# An antibody Fv against a probable Fe(2+)-trafficking protein

The target was the probable Fe(2+)-trafficking protein of Buchnera aphidicola subsp. Acyrthosiphon pisum: MNRIIFCTFFKKKSEGQDFQSYPGKLGKKIYDQISKKAWEKWIEKQTILINEENLNMFNLEHRKKIEKYMKLFLFKK

The starting binder was an antibody Fv: VH: EVQLVQSGAEVKKPGSSVKVSCKASGGTFSYQPMSWVRQAPGQGLEWMGVILPAYDSTNYAQKFQGRVTITADESTSTAYMELSSLRSEDTAVYYCARGPFLSDHFFSWGQGTLVTVSS VL: NFMLTQPHSVSESPGKTVTISCTRSSGSIGSNDVQWYQQRPGSAPTTVIYENDERASGVPDRFSGSIDSSSNSASLTISGLKTEDEADYYCQSHDNSNGEQVFGGGTKLTVL

Predicted complex (target, then binder):
Amino acid sequence: MNRIIFCTFFKKKSEGQDFQSYPGKLGKKIYDQISKKAWEKWIEKQTILINEENLNMFNLEHRKKIEKYMKLFLFKK
Amino acid sequence: EVQLVQSGAEVKKPGSSVKVSCKASGGTFSYQPMSWVRQAPGQGLEWMGVILPAYDSTNYAQKFQGRVTITADESTSTAYMELSSLRSEDTAVYYCARGPFLSDHFFSWGQGTLVTVSS
Amino acid sequence: NFMLTQPHSVSESPGKTVTISCTRSSGSIGSNDVQWYQQRPGSAPTTVIYENDERASGVPDRFSGSIDSSSNSASLTISGLKTEDEADYYCQSHDNSNGEQVFGGGTKLTVL
């Protein structure tokens, strides 16, 4: 089943994600407003950030930093 | 929607190793942490460690450091936990548990795998 | 490193309200979110509360979570108790110092 949404990142109708993978209200906003392809672009960016900044995904402060970058990448501009 | 299906019960001798599998269906396997939690008979839950498959990143509880190895195969969406140098006190039900992206809680639990270590 | 301490058991009658405490031994309870899991006999745990006070999908609104900085504890409150609520309940939180997940010792709830 392909769900079509208006993607806030691309500013056009796009295929939505298959499920809400990010928790909470922010996760629902992402599921409703961010296409599958836009989410894939964030995941690519996240991997780059983790490697370049030597982030530990098991560290709360580092996870908060990633979440801040995610919000800016997906929703700002 | 995410289901975690674990391998079957095992009976092991002291000093041997056990490797339990946990196959995930649904969800994004590679970017969601997979933890292993055990429960000895009549006892509480004890966190053993976690893997984040996309980065092959692990963190083990200090109690199990040196004895536990957690791995993942992204192509089969399967995580594995291997515990070596087994003792009778390692008799427990071993659960895999899966958390949301960038979170510390578990939203999905496997059915559990009983490992019995007896001489 | 810290511990989470729960009462070993609590009991209450159907229709009443029970509160299960989860006290953090060092550092602030507010430093990391507290989760609550329910485990019925012979079953895997299931998530009841996450992020201190958010109910997991399908969990009745008679289950609620809270934290209290003055007692350095979290609480799971179950109102309108039903016999089906009889289970073991575990709190859990993240330890920032080592990246580990810490579980409380568990509380057996009996509905009499």
């Amino acid at each position: 089943m392909n769900r079509i949404i208006f993607c806030t990142f691309f500013k056009k109708k796009s295929e939505g994600q298959d499920f809400q993978s990010y928790p909470g209200k922010l996760g629902k906003k992402i599921y409703d407003q961010i296409s599958k392809k836009a989410w894939e672009k964030w995941i690519e960016k996240q991997t780059i950030l983790i490697n370049e900044e030597n982030l530990n995904m098991f560290n709360l402060e580092h996870r908060k930093k990633i979440e801040k970058y995610m919000k800016l990448f997906l929703f700002k501009k | 929607e995410v289901q975690l299906v674990q391998s079957g019960a095992e009976v092991k001798k002291p000093g041997s190793s056990v490797k339990v599998s946990c196959k995930a269906s649904g969800g994004t396997f590679s970017y969601q942490p997979m933890s292993w939690v055990r429960q000895a008979p009549g006892q509480g839950l004890e966190w053993m460690g976690v893997i984040l498959p996309a980065y092959d990143s692990t963190n083990y509880a200090q109690k199990f450091q040196g004895r536990v190895t957690i791995t993942a195969d992204e192509s089969t969406s399967t995580a594995y936990m291997e515990l070596s140098s087994l003792r009778s006190e390692d008799t427990a039900v071993y659960y895999c548990a899966r958390g949301p992206f960038l979170s510390d809680h578990f939203f999905s639990w496997g059915q559990g795998t009983l490992v019995t270590v007896s001489s | 490193n810290f511990m989470l301490t729960q009462p070993h058991s609590v009991s209450e009658s159907p229709g009443k309200t029970v509160t299960i405490s989860c006290t953090r031994s060092s550092g602030s309870i507010g430093s990391n979110d507290v989760q609550w899991y329910q485990q019925r006999p012979g079953s895997a745990p299931t998530t009841v509360i996450y992020e201190n006070d958010e109910r997991a999908s399908g969990v009745p609104d008679r289950f609620s979570g809270s934290i209290d900085s003055s007692s350095n504890s979290a609480s799971l409150t179950i109102s309108g108790l039903k016999t089906e609520d009889e289970a073991d309940y575990y709190c859990q939180s993240h330890d920032n110092s080592n990246g580990e997940q810490v579980f409380g010792g568990g509380t057996k709830l009996t509905v009499l």

Binder residues are marked HC (heavy chain) or LC (light chain), and unmarked residues belong to the target. Numbering is sequential along each chain. All structures and effects on binding came from calculation, not experiment.

The site combined two loops with neighboring helices. One loop presented P23 to CDR-H3, while the other offered M57 and F58 to CDR-H2 and L60 to the light chain. The helical face carrying I43, Q46, T47 and I50 met heavy-chain aromatics, and R63 formed a salt bridge with HC D104. The starting Fv was the first working design, meaning the best so far, on which each mutant was built and against which it was judged.

## The light-chain rim and the helical face

LC S31D put a charge on a CDR-L1 serine that only grazed L60. Predicted binding was essentially unchanged, and the serine stayed. The aspartate was just as peripheral, which probably left its charge little to interact with.

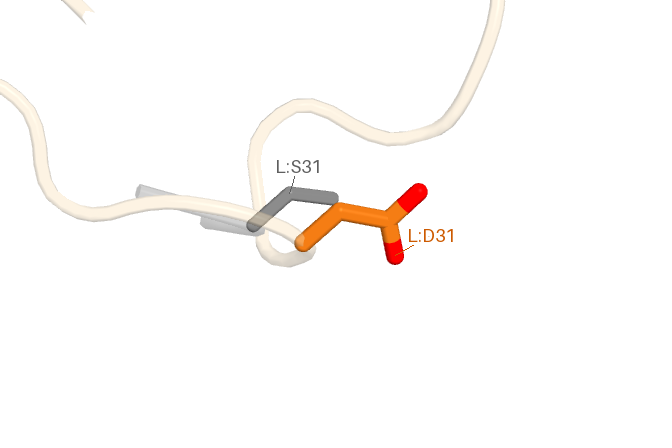
LC S31D, with the old side chain gray and the new one orange; target residues, blue in close-ups, were too distant to draw here. Throughout, dashed lines are the polar contacts of just the one model drawn; some don't hold up in repeat predictions, and the text doesn't count them.

HC Y55A removed a CDR-H2 ring that lay against T47 and I50 and hydrogen-bonded to Q46 and T47. The mutation was predicted to destabilize the complex severely. No reliable pose emerged, so the new contacts were unknown, but a methyl group presumably could not cover the helix as the ring had.

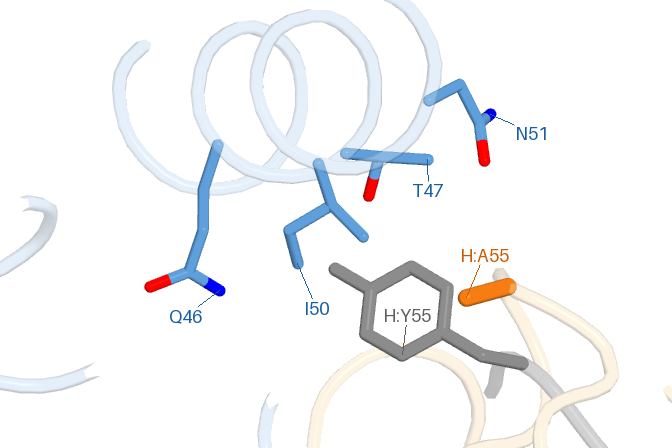
HC Y55A, shown with Q46, T47, I50 and N51.

HC T28Y/Y55K/F101Y changed the same tyrosine, a threonine at the edge of F19, and a CDR-H3 phenylalanine touching Y22, W39, I43 and Q46. The calculation strongly disfavored this mutant and could not place it with confidence. Losing the HC 55 ring may have been enough, although the three effects were not separated.

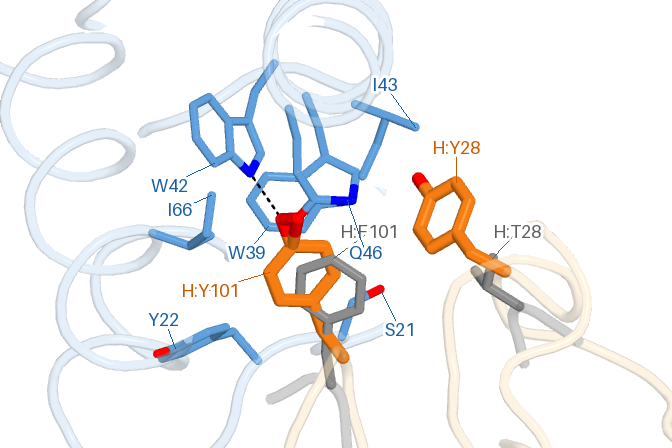
HC F101Y and HC T28Y, with target residues including Y22, W39, I43 and Q46.

HC Y55F/S57A/F101L altered both of those aromatics along with a serine resting on F58. Predicted binding was stronger, and this became the working design. HC F55 gave up the hydrogen bonds but covered T47, I50 and N51, HC A57 stayed on F58, and HC L101 met Q46 and M57. Elsewhere, HC L102 traded M57 for E67, and LC Y50 engaged P23 and the G24 backbone. No single mutation could be credited, but the hydroxyl at HC 55 appeared dispensable.

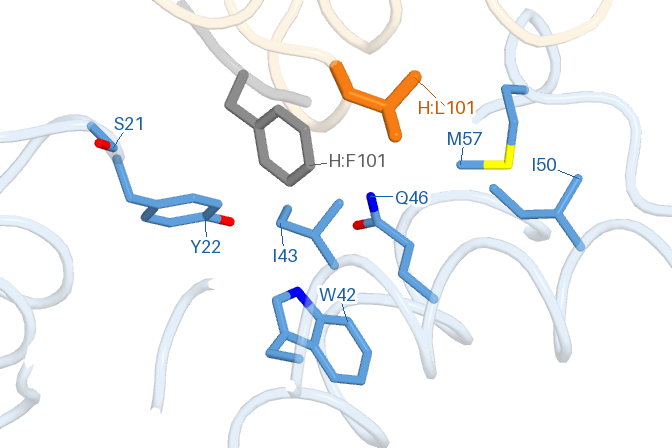
HC F101L among target residues including Y22, I43, Q46 and M57.

## Around F58

HC L101I with LC H94F/G99E changed the leucine on Q46 and M57, a CDR-L3 histidine hydrogen-bonded to the F58 backbone, and a glycine just within reach of F58. The combination was slightly disfavored by the calculation and was dropped. HC I101 kept only M57, LC F94 made glancing contacts, and LC E99 hydrogen-bonded to N56 and N59. Small packing losses may have outweighed the new bonds.

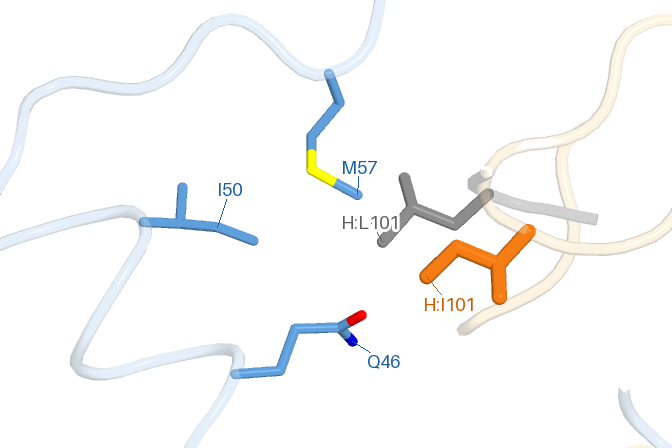
HC L101I beside Q46, I50 and M57.

HC L52I with LC H94R replaced a leucine lying on M57 and F58, plus the same histidine. The pair was predicted to weaken binding. Both new residues preserved those contacts, and the arginine added L60, but its positive charge sat close to R63. Repulsion was a plausible cause, though HC F55 also lost T47 and N51, and the isoleucine may have contributed.

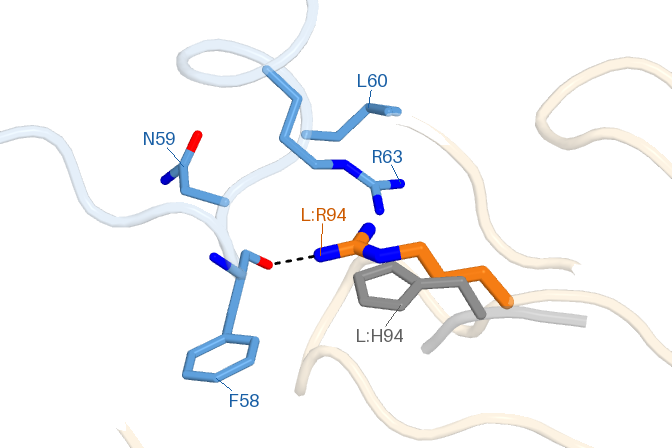
LC H94R near the target's F58, N59, L60 and R63.

HC N59A shortened a CDR-H2 asparagine that flanked F58. Predicted binding was weaker. Alanine still reached F58, but the pose shifted: HC T28 moved onto S21, Y22 and P23, while HC F55 left T47 and N51. The asparagine may have helped set the orientation of the Fv.

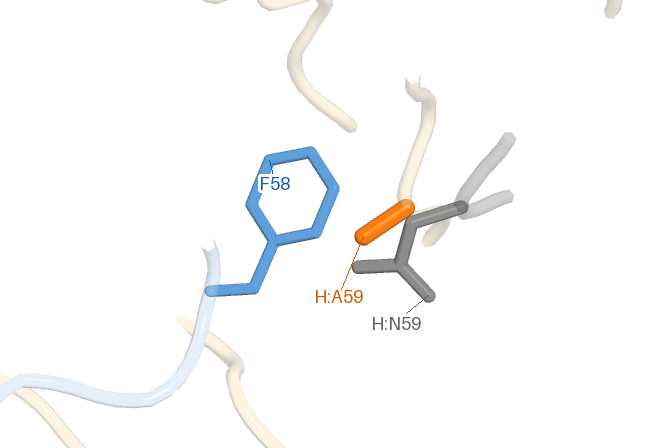
HC N59A next to F58.

## CDR-H3 and its surroundings

HC G27L/N59W/P100F enlarged a glycine with no steady contact, the asparagine beside F58, and a CDR-H3 proline that touched P23. Together these were predicted to be damaging. HC L27 stayed clear of the target, HC W59 remained on F58, and HC F100 spread across S21, Y22 and P23. However, HC H105 lost P23, LC Y50 lost its bond to G24, and LC N96 lost L60, suggesting that added bulk had unseated other contacts.

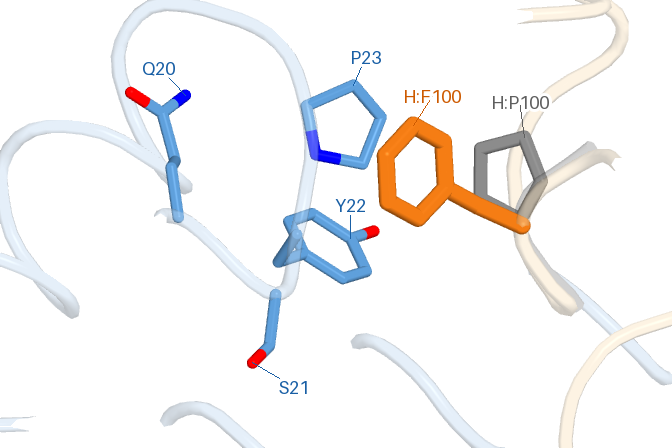
HC P100F along Q20, S21, Y22 and P23.

HC P100Y with LC G99E replaced the proline on P23 and the glycine near F58. This mutant was predicted to stabilize the complex greatly and became the working design. HC Y100 covered S21, Y22 and P23, while LC E99 lay against F58 and N59 and hydrogen-bonded to the latter. Hydrogen bonds also appeared from HC Y31 to T47 and from the HC S103 backbone to R63. Fuller coverage of both target loops probably helped, though the pairing left each mutation's share open.

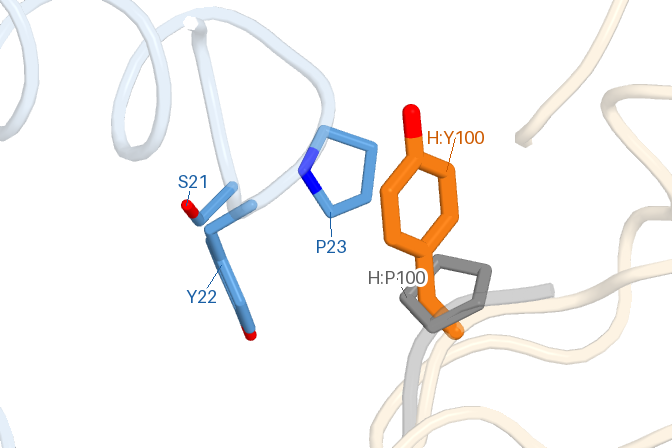
HC P100Y with S21, Y22 and P23.

HC Y31Q with LC N32W exchanged a CDR-H1 tyrosine that touched I43 and bonded to T47, and a CDR-L1 asparagine that skimmed L60. The calculation disfavored the pair. The tryptophan settled on L60, but the glutamine scarcely reached I43 and Q46, and CDR-H2 lost contacts with M57 and T47. Extra packing at the rim apparently did not compensate for a looser hold on the helix.

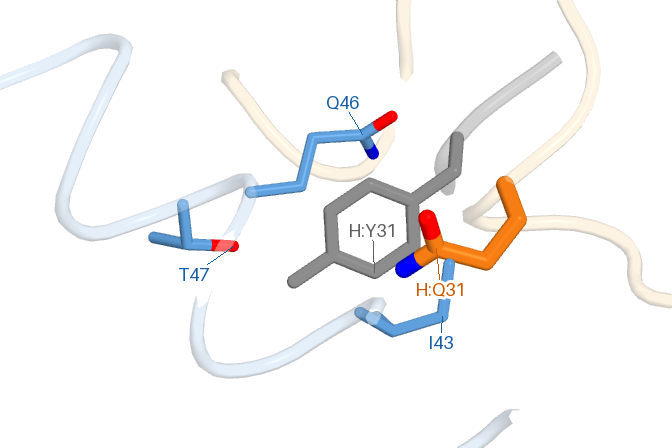
HC Y31Q facing I43, Q46 and T47.

HC L101I, this time alone, moved the branch point of the side chain contacting Q46 and M57. It was predicted to be slightly advantageous and was carried into the working design. Isoleucine kept both partners, and the HC S103 bond to R63 disappeared, so the contacts did not explain the small gain.

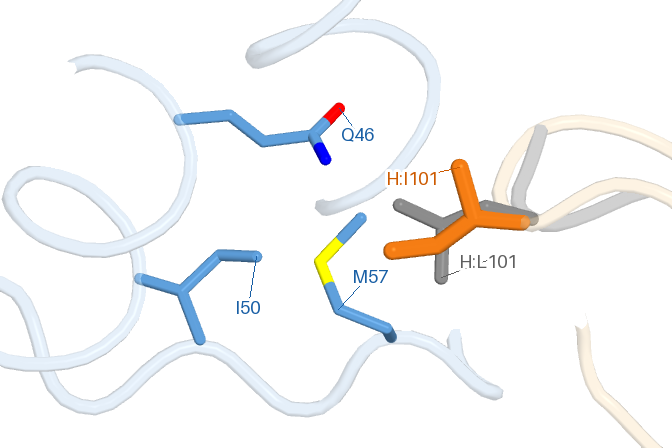
HC L101I with Q46, I50 and M57.

HC I101H put a polar ring in place of that isoleucine on Q46 and M57. Predicted binding was far weaker. Histidine left M57 for Y22 and W39, hydrogen-bonded to Q46 and made a backbone bond with S21. Meanwhile HC F55 lost I50, HC L102 lost E67 and HC H105 lost P23. The new bonds probably could not repay the disturbed packing and the cost of taking a polar group out of water.

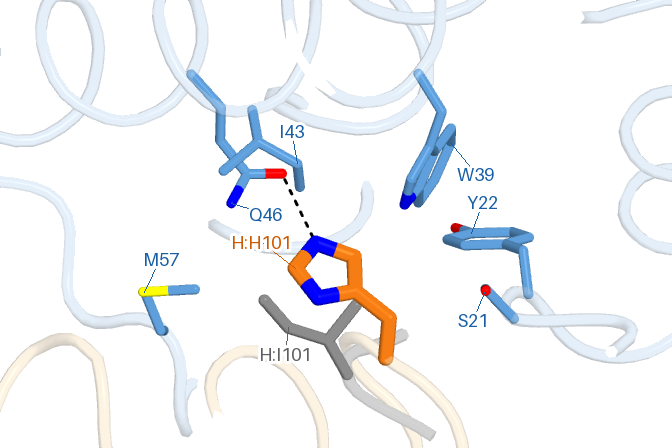
HC I101H, with the old binder laid onto the new pose, near S21, Y22, W39, Q46 and M57.

HC L102W enlarged a leucine nestled among Y22, R63, I66 and E67. It was predicted to be highly damaging. The indole lay instead against S21, Y22, P23 and W39 and hydrogen-bonded to Q46, which HC I101 no longer touched. Tryptophan was likely too large for the leucine's niche against the helix.

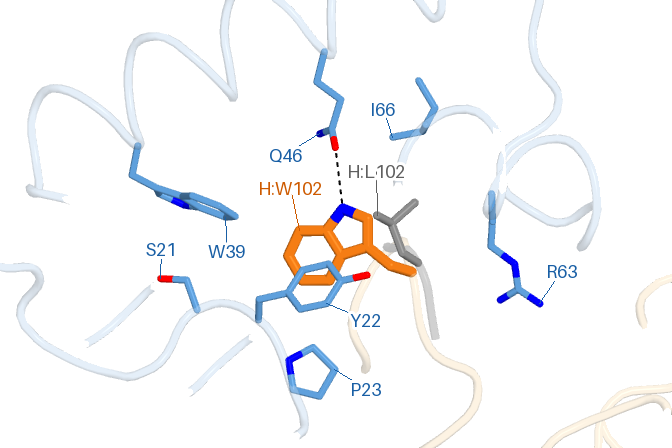
HC L102W with target residues including Y22, W39, Q46, R63 and I66.

## The edges of the F58 loop

LC H94F, now on its own, replaced the histidine bonded to the F58 backbone. The calculation tolerated it without favoring it, and histidine was retained. Phenylalanine leaned on L60, while LC E99 lost contact with F58. Nonpolar packing may have roughly offset the missing hydrogen bond.

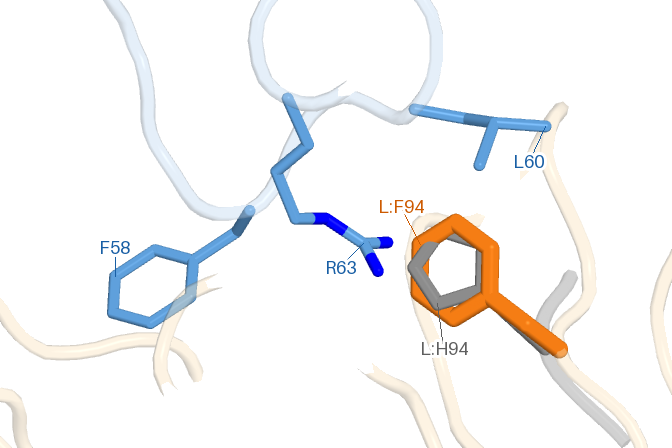
LC H94F near F58, L60 and R63.

HC A57F placed a ring where alanine touched F58. Predicted binding hardly moved, so the working design stood. Phenylalanine reached N56 as well as F58, suggesting a position with room to spare but little reward for filling it.

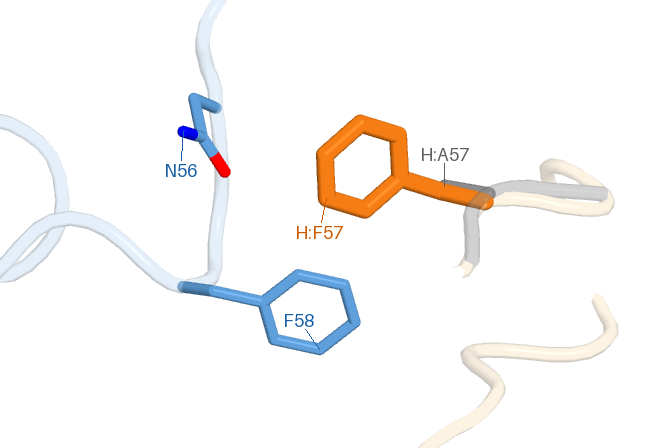
HC A57F beside N56 and F58.

LC N32L/Y50L/E99K changed the asparagine near L60, the framework tyrosine on P23 and G24, and the glutamate bonded to N56 and N59. The mutant was predicted to bind about as well and was not adopted. LC L32 had no steady contact, LC L50 only brushed its loop, and LC K99 lay on F58 and N59 without the hydrogen bonds. The lost interactions seemed dispensable, unless gains such as HC L102 reaching M70 masked their cost.

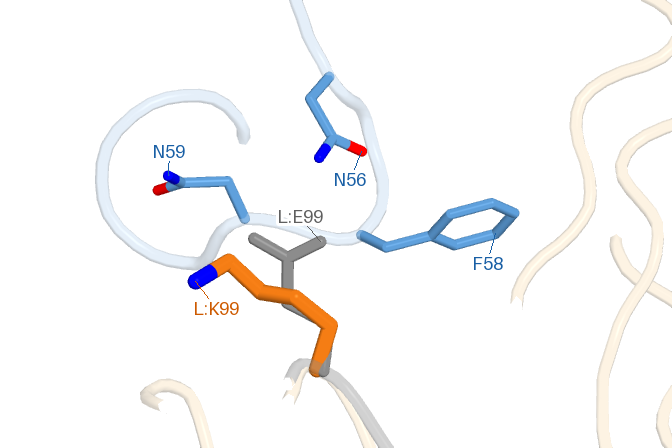
LC E99K with the target's N56, F58 and N59.

## The P23 loop

HC Y100G removed the side chain spanning S21, Y22 and P23. This was predicted to weaken binding sharply. Glycine made only faint contact with S21 and P23, and its neighbors slipped too: HC I101 lost Q46 and M57, and HC L102 lost E67. The tyrosine probably both covered the target loop and braced CDR-H3, which glycine would leave more flexible.

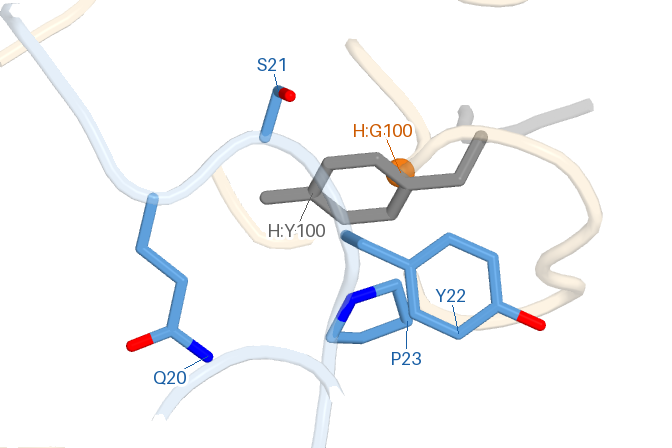
HC Y100G opposite Q20, S21, Y22 and P23.

HC Y100S/H105W with LC Y50F altered that tyrosine, the histidine on P23, and the framework tyrosine that touched P23 and bonded to the G24 backbone. These mutations were predicted to destabilize the complex. HC S100 and HC W105 each touched only P23, and LC F50 touched G24 without a hydrogen bond. Loss of the HC 100 ring was the likeliest cause given the glycine result, though it was not isolated here.

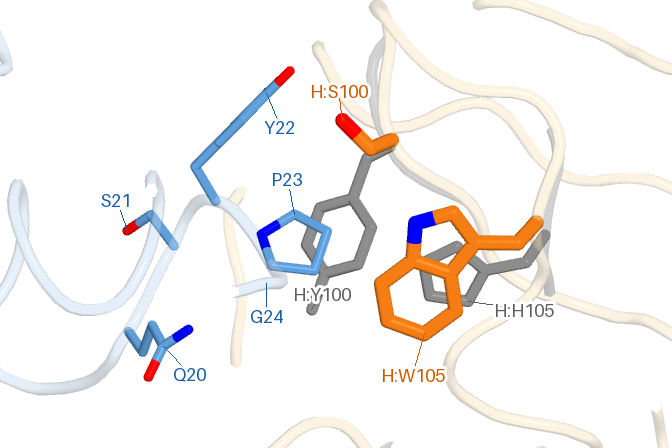
HC Y100S and HC H105W along the target loop from Q20 to G24.

## The whole interface

The best design carried HC Y55F/S57A/P100Y/F101I and LC G99E, and its predicted binding was far stronger than that of the start: VH: EVQLVQSGAEVKKPGSSVKVSCKASGGTFSYQPMSWVRQAPGQGLEWMGVILPAFDATNYAQKFQGRVTITADESTSTAYMELSSLRSEDTAVYYCARGYILSDHFFSWGQGTLVTVSS VL: NFMLTQPHSVSESPGKTVTISCTRSSGSIGSNDVQWYQQRPGSAPTTVIYENDERASGVPDRFSGSIDSSSNSASLTISGLKTEDEADYYCQSHDNSNEEQVFGGGTKLTVL

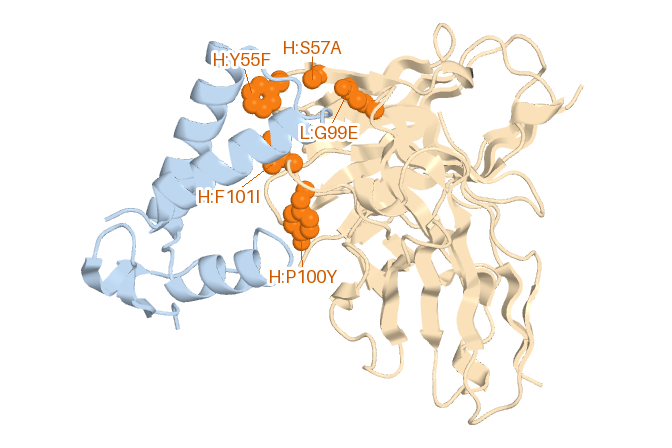
The final complex, with the target pale blue, the binder pale orange and side chains that differ from the start as orange spheres.

The predictions favored aromatic rings on two surfaces: tyrosine at HC 100 across S21, Y22 and P23, and a ring at HC 55 against T47 and I50, where phenylalanine sufficed. In CDR-H3 they also favored medium aliphatic side chains, with isoleucine narrowly ahead of leucine at HC 101 on Q46 and M57, and leucine at HC 102 between Y22 and the R63 helix.

Around F58, the confidently modelled final interface retained HC V50, HC L52 and HC N59, the last preferred over alanine. HC Y31 on I43 also appeared worth keeping, while the HC D104 salt bridge to R63 persisted but was never tested. HC 57 and LC 31 were permissive, LC 94 accepted phenylalanine, and LC 99 showed no clear need for a negative charge.

The calculations argued against stripping the rings from HC 55 or HC 100, putting histidine at HC 101, or crowding HC 102 with tryptophan, and less certainly against a positive charge beside R63. New contacts tended to bring no predicted benefit when they came at the expense of this central packing.